The target is serine O-acetyltransferase.

Target sequence: MDKKTLKEVLAMERKLYGVGRTSDYVKKKVLLDHDYLLYNYMKQLRKVEYYCDKNKLLFEFYQRRKNKLGAKLGITIWHNCTAEGLRIWHYGSVVVNGHAKVGKNCQLHGENCIGNKGSFDQAAPVIGDNVDIGIGAKVIGDIYIANNVKIGANAVVTKSCYKEGATLVGIPAREI

Starting nanobody, numbered sequentially rather than by an antibody scheme: EVQLVESGGGLVQAGGSLRLSCVASGITQRPTRMAWYRQPPGNERDWVATIDGSKIEYADSVKGRFTVSRDNAKNTLYLQMNSLEPEDTATYYCWDVKILIWGQGTLVTVSS

This is the structural model for those sequences.
Amino acid sequence: MDKKTLKEVLAMERKLYGVGRTSDYVKKKVLLDHDYLLYNYMKQLRKVEYYCDKNKLLFEFYQRRKNKLGAKLGITIWHNCTAEGLRIWHYGSVVVNGHAKVGKNCQLHGENCIGNKGSFDQAAPVIGDNVDIGIGAKVIGDIYIANNVKIGANAVVTKSCYKEGATLVGIPAREI
Amino acid sequence: EVQLVESGGGLVQAGGSLRLSCVASGITQRPTRMAWYRQPPGNERDWVATIDGSKIEYADSVKGRFTVSRDNAKNTLYLQMNSLEPEDTATYYCWDVKILIWGQGTLVTVSS
């Protein structure tokens, strides 16, 4: 990621979180609005991603800031796992494993886990673009989720879905 | 850089057959999970088939007519299409599921 790309991603995500206008940003910052807090988490995450191969001191500075805010919000997302335009709607427990890949413009509605099956290594999901992951949904294992898939609230997805635009619901999740 | 190049598309009459190829180049490890998708003219892209190691899955619309195979020595994925119907007219893409890259596509036109 270069500096131009970082600025573009931060600006786009700022608008995505409803804090694009300076007046909205300042008001929501003062009130500690959840959209401000969530955008602030994303900002730290993107700063970590920018500095991770460029400046060790700044990487560690932003990593500490990300971790501090993450502990308050219940959010654990490793750097370099999520493409631009990730919208987290609600804080609470949100976990994205360090080996996961989440495509562009995905949505996490809160209480989500994108992770492995409990082995300590590498079996984490690959999620395409524009995937909408409902509140409480879990995506688990070495699986692929195609673009534009919608995952219903509290669904537990443990099998790949290759059909773009499919809707997955239930425990275990099935296409409807 | 990694590239996927599809070939084998063309014009064929209904009931005919074609074999598509997808050659992977610039790879450091052989792709293990790959898929075929198709985009009919003016329509959304549809999943056709997936190969994941030895496991092969097909969309219902192509089961029994299409067969996926792989030549690991040539890093080539094949799609054998039999009993073609006009509804199979589309641009066919291969997709590497792990590294998220598309090929350029190859056009298949099935005339009635």

Every structure and effect described here comes from computational prediction, not from measurement.

The first design applies R33H/M34Q/D52H/L100I to the nanobody. R33 in CDR1 forms a salt bridge with target D142, hydrogen-bonds to its backbone and lies against target Y162. L100 in CDR3 touches target V126, while M34 in CDR1 and D52 in CDR2 have no steady partner. Predicted binding is reduced, so the starting nanobody remains the running best. The variant cannot be placed reliably on the target, and no single mutation can be blamed.

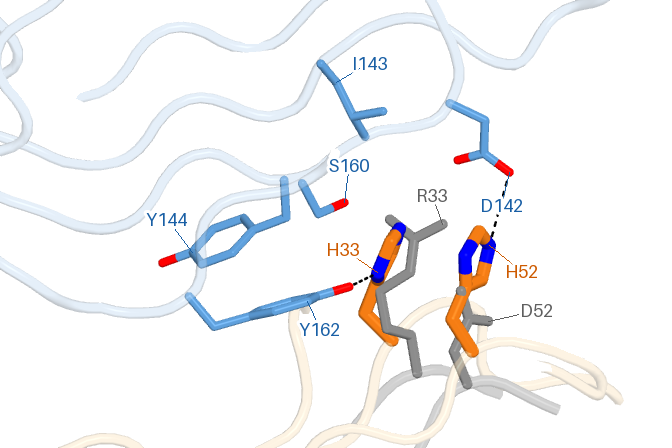
R33H and D52H near target D142, Y144 and Y162, with old side chains in gray, new ones in orange and target residues in blue. Throughout, dashed lines are the polar contacts of just the one model drawn; the description keeps to bonds found in a majority of the models.

R33K/E57S/V97P/L100D again replaces R33 and L100. It also changes E57 in CDR2, which grazes target Y162, and V97 in CDR3, which rests against target Y144 and Y162. The result is a large predicted loss. The new contacts are uncertain, but proline may distort CDR3, and aspartate would bring a charge to the nonpolar target V126.

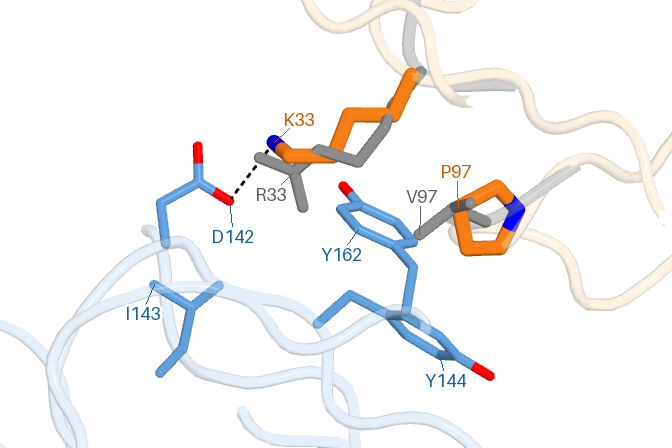
R33K and V97P beside target D142, Y144 and Y162.

L100F alone swaps the leucine touching target V126 for an aromatic residue. This is predicted to diminish binding, and the starting sequence stays. No dependable complex emerges. Since both side chains are hydrophobic, the ring's size or shape is the likelier problem.

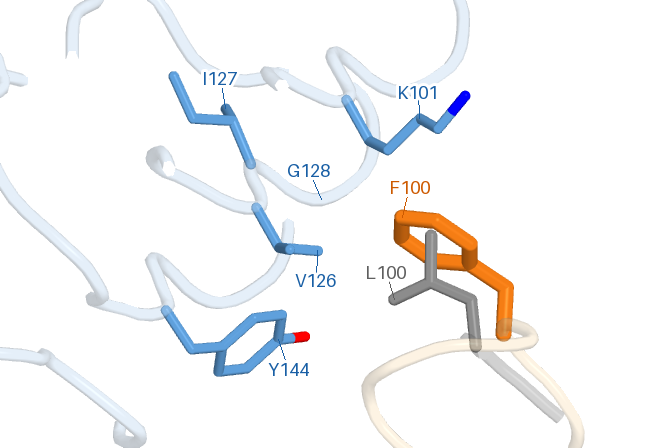
L100F with target K101, V126 and Y144.

R30S/R33H/D52H/L100I combines three mutations from the first design with a change at R30, a CDR1 residue with no steady target contact. It gives up R33's salt bridge to target D142 and reshapes the side chain at target V126. Predicted binding is greatly improved, and this becomes the running best.

H33 lies against target Y162 and hydrogen-bonds to it, while H52 does the same with target D142. I100 reaches target K101 as well as V126, and the unchanged V97 now touches V126 too. Histidine offers both a flat ring and hydrogen-bonding nitrogens, which may suit these partners. Yet the same histidines fared poorly with R30 and Q34 present, so the gain belongs to the combination.

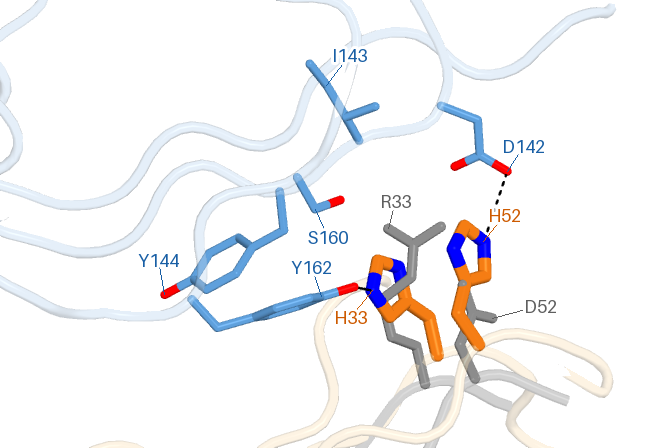
R33H and D52H among target D142, S160 and Y162.

On this new background, T50D/H52N/W95L/V97N alters CDR2 and CDR3 together. In CDR2, T50 touches target Y162 and H52 bonds to target D142. In CDR3, W95 lies against and hydrogen-bonds to target Y144, and V97 meets target V126 and Y144. Predicted binding falls sharply, and the mutations are dropped. With no trustworthy placement, one can only infer that a smaller, more polar surface covers the target's tyrosines poorly.

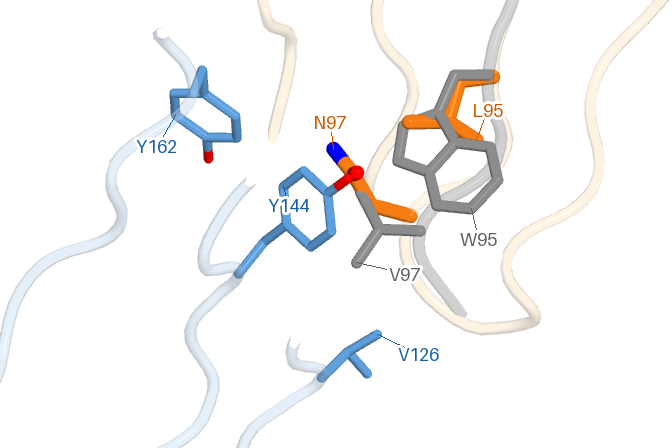
V97N and W95L laid onto the earlier design's pose, with target V126, Y144 and Y162.

T50F changes only the small threonine beside target Y162. A large predicted loss follows, and the binding arrangement is left unresolved. Aromatic rings often pair well, but binder H33 and W47 already adjoin this tyrosine, perhaps leaving no room for another ring.

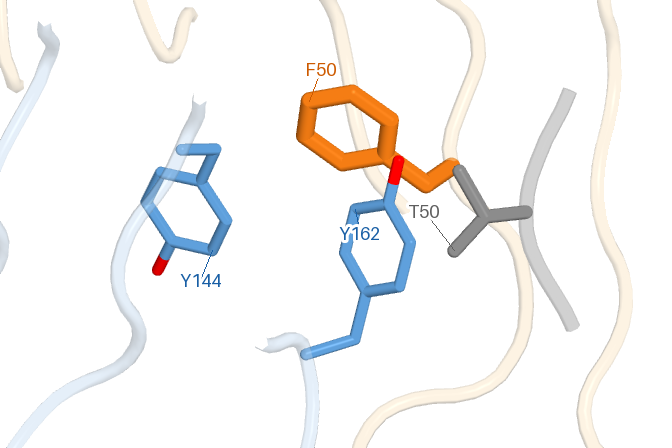
T50F next to target Y144 and Y162.

T32D puts a negative charge at a CDR1 position with no steady target contact. It is predicted to boost binding and joins the running best. D32 sits near the like-charged target D142, which would ordinarily be unfavorable, so the contacts do not explain the gain. An effect on the loop carrying H33 is possible.

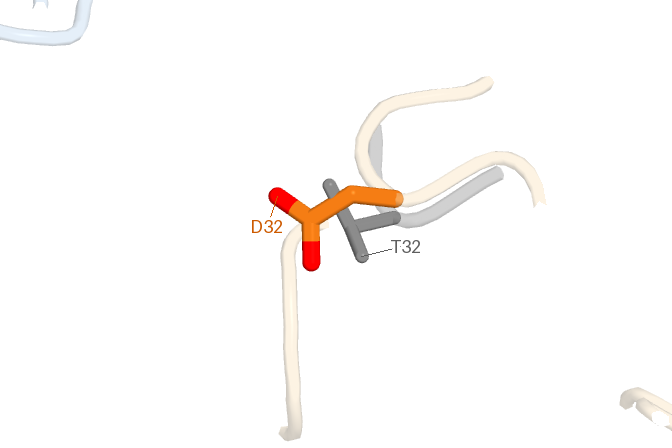
T32D, with no target residue close enough to be drawn.

H33F/T50I/W95L/V97I replaces H33 and T50, both at target Y162, along with W95 at target Y144 and V97 at target V126 and Y144. Predicted binding is reduced, leaving the running best as it was. I50 still meets Y162, and L95 and I97 still meet Y144, but I97 no longer reaches V126 and F33 has no steady partner. Binder E57 gains a hydrogen bond to Y162, apparently too little to compensate. Phenylalanine cannot make histidine's hydrogen bond, which may contribute to the loss.

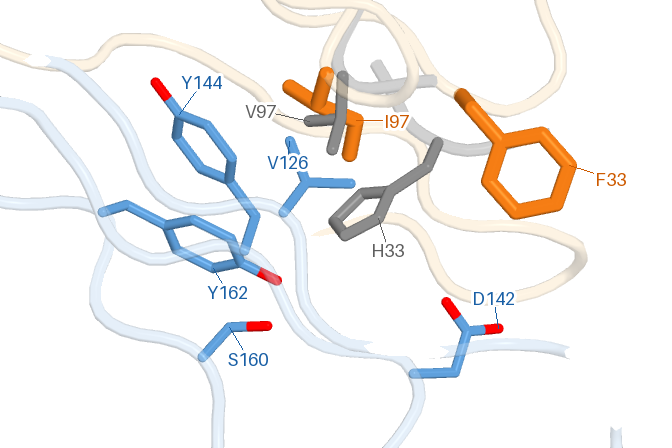
V97I and H33F with target V126, D142, Y144 and Y162.

H52Y exchanges the histidine bonded to target D142 for a larger ring. This is predicted to diminish binding greatly. Its contacts cannot be assigned, but tyrosine holds its hydrogen-bond donor farther from the backbone and may overshoot the aspartate.

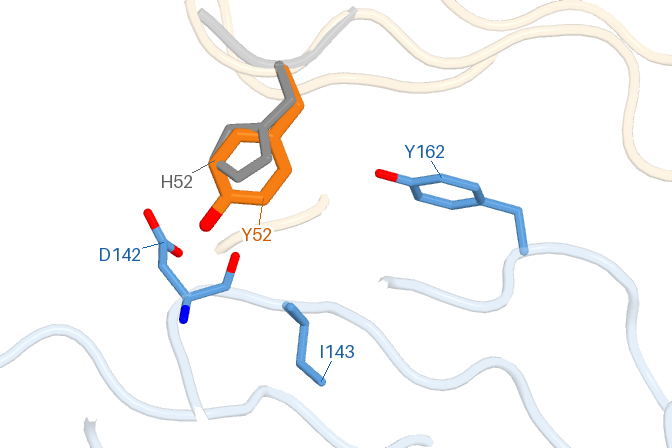
H52Y laid onto the earlier design's pose, near target D142, I143 and Y162.

V97M lengthens the CDR3 side chain that rests against target V126 and Y144. The predicted loss is large, and valine is kept. No convincing complex forms, possibly because a long, flexible methionine fits poorly where a compact, branched residue sat.

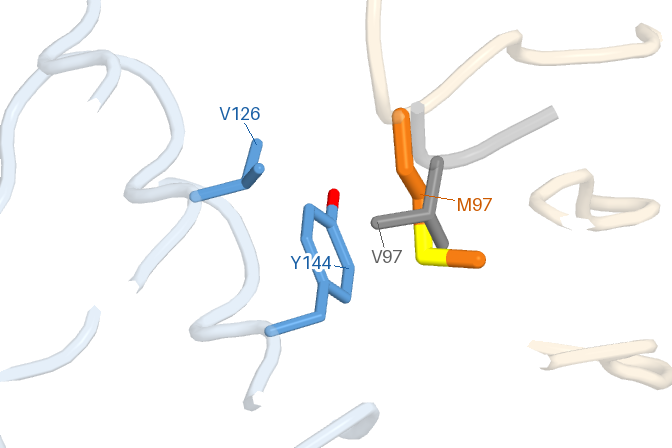
V97M beside target V126 and Y144.

M34Q, part of the first design, now comes alone, replacing a CDR1 methionine that has no steady contact with the target. Predicted binding is improved, and the mutation is carried forward. Q34 has no steady contact either, so the effect may be indirect, perhaps through neighboring H33. A mutation from an unsuccessful combination can still help in another background, here one containing S30 and D32.

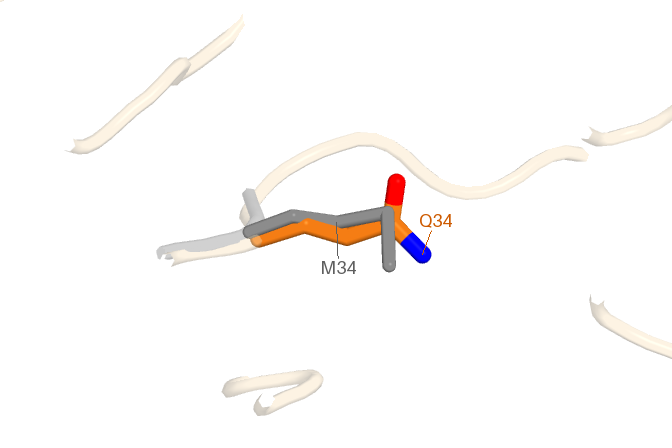
M34Q, with no target residue near enough to show.

H33A/E57I/V97I/I100P removes the histidine bonded to target Y162 and the glutamate that brushes it. It also changes V97, at target V126 and Y144, and I100, at target K101 and V126. Predicted binding is greatly reduced. The variant's position is uncertain, though losing the histidine ring and constraining CDR3 with proline are both plausible causes.

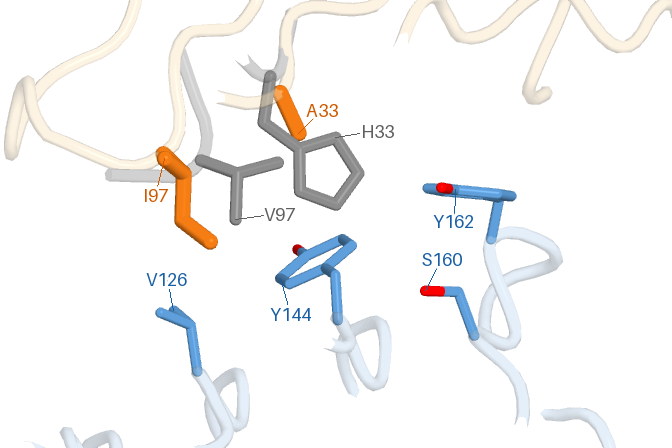
V97I and H33A laid onto the earlier design's pose, with target V126, Y144 and Y162.

T50V/H52Y/W95R/V97A changes T50 at target Y162, H52 at target D142, W95 at target Y144, and V97 at target V126 and Y144. It brings a large predicted loss and is set aside. No new contacts can be trusted. H52Y was already costly alone, and R95 and A97 may further weaken the nonpolar fit around Y144.

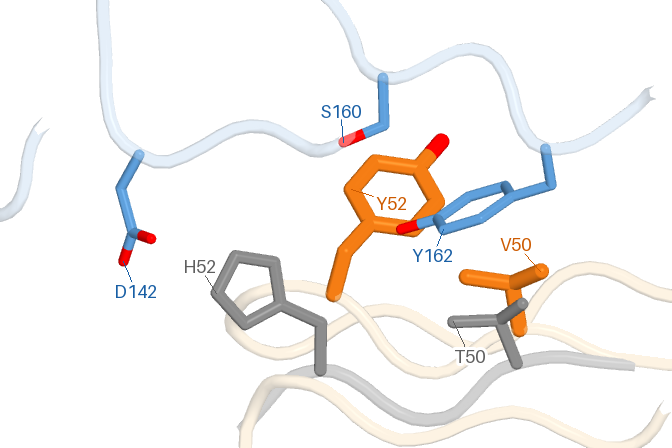
H52Y and T50V laid onto the earlier design's pose, near target D142, S160 and Y162.

E57A trims the CDR2 glutamate that only skims target Y162. Predicted binding drops steeply, so glutamate stays. A57 makes no steady contact, and losing so light a touch does not explain the size of the effect. The glutamate might support the loop's shape or the charge balance.

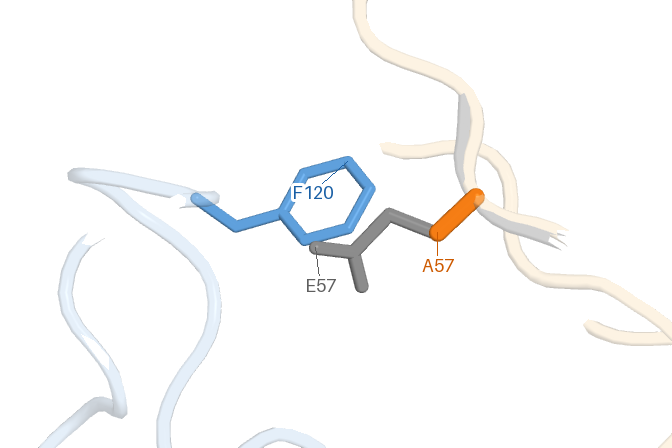
E57A, with the old binder laid onto the new pose and target F120 drawn.

H52I places a branched hydrocarbon where histidine hydrogen-bonds to target D142. The mutation is predicted to diminish binding greatly, and the running best stands. The variant has no reliable placement, but isoleucine's side chain cannot hydrogen-bond to aspartate. Together with H52Y, this suggests that the position needs both polarity and a suitable reach.

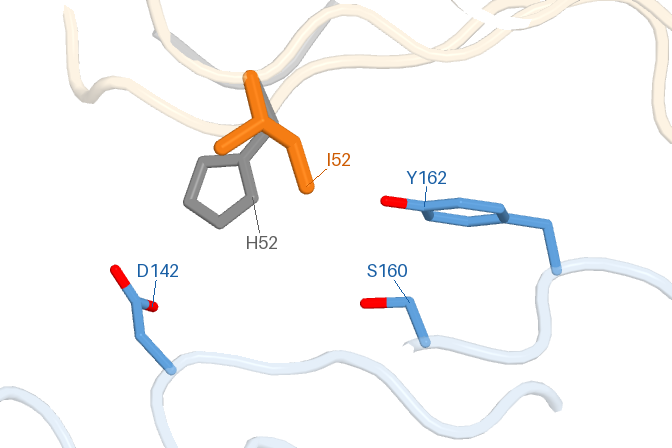
H52I laid onto the earlier design's pose, with target D142, S160 and Y162.

The best design overall carries R30S/T32D/R33H/M34Q/D52H/L100I, with a confidently modelled interface and a large predicted gain over the start.

Final sequence: EVQLVESGGGLVQAGGSLRLSCVASGITQSPDHQAWYRQPPGNERDWVATIHGSKIEYADSVKGRFTVSRDNAKNTLYLQMNSLEPEDTATYYCWDVKIIIWGQGTLVTVSS

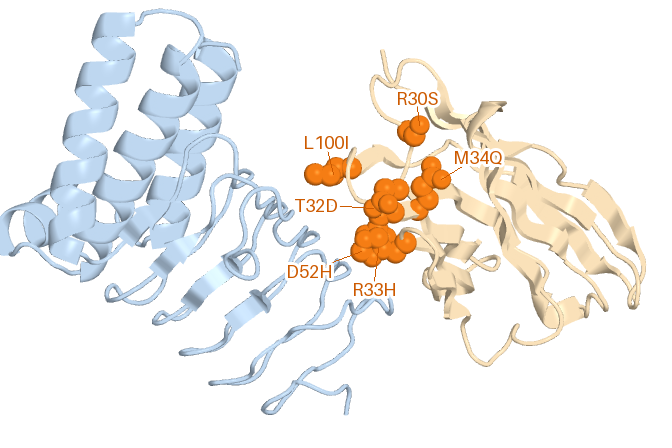
The whole final complex, with the target in pale blue, the binder in pale orange and side chains that differ from the start as orange spheres.

The predictions favor a binder that meets this target's loops with closely fitted side chains. Target Y162 is best served by H33, a small T50 and framework W47, with framework Y37 bonding to its backbone. Target D142 pairs with H52 and the positive K98, and target E164 with framework R45. Around target Y144 and V126, the preferred surface is hydrophobic: aromatic W95, compact V97 and branched I100. The predictions also favor D32, Q34 and E57, and S30 within its combination, although direct contacts do not explain why. They argue against aromatic bulk at binder positions 50 and 100, methionine at 97, tyrosine or isoleucine at 52, and alanine at 57.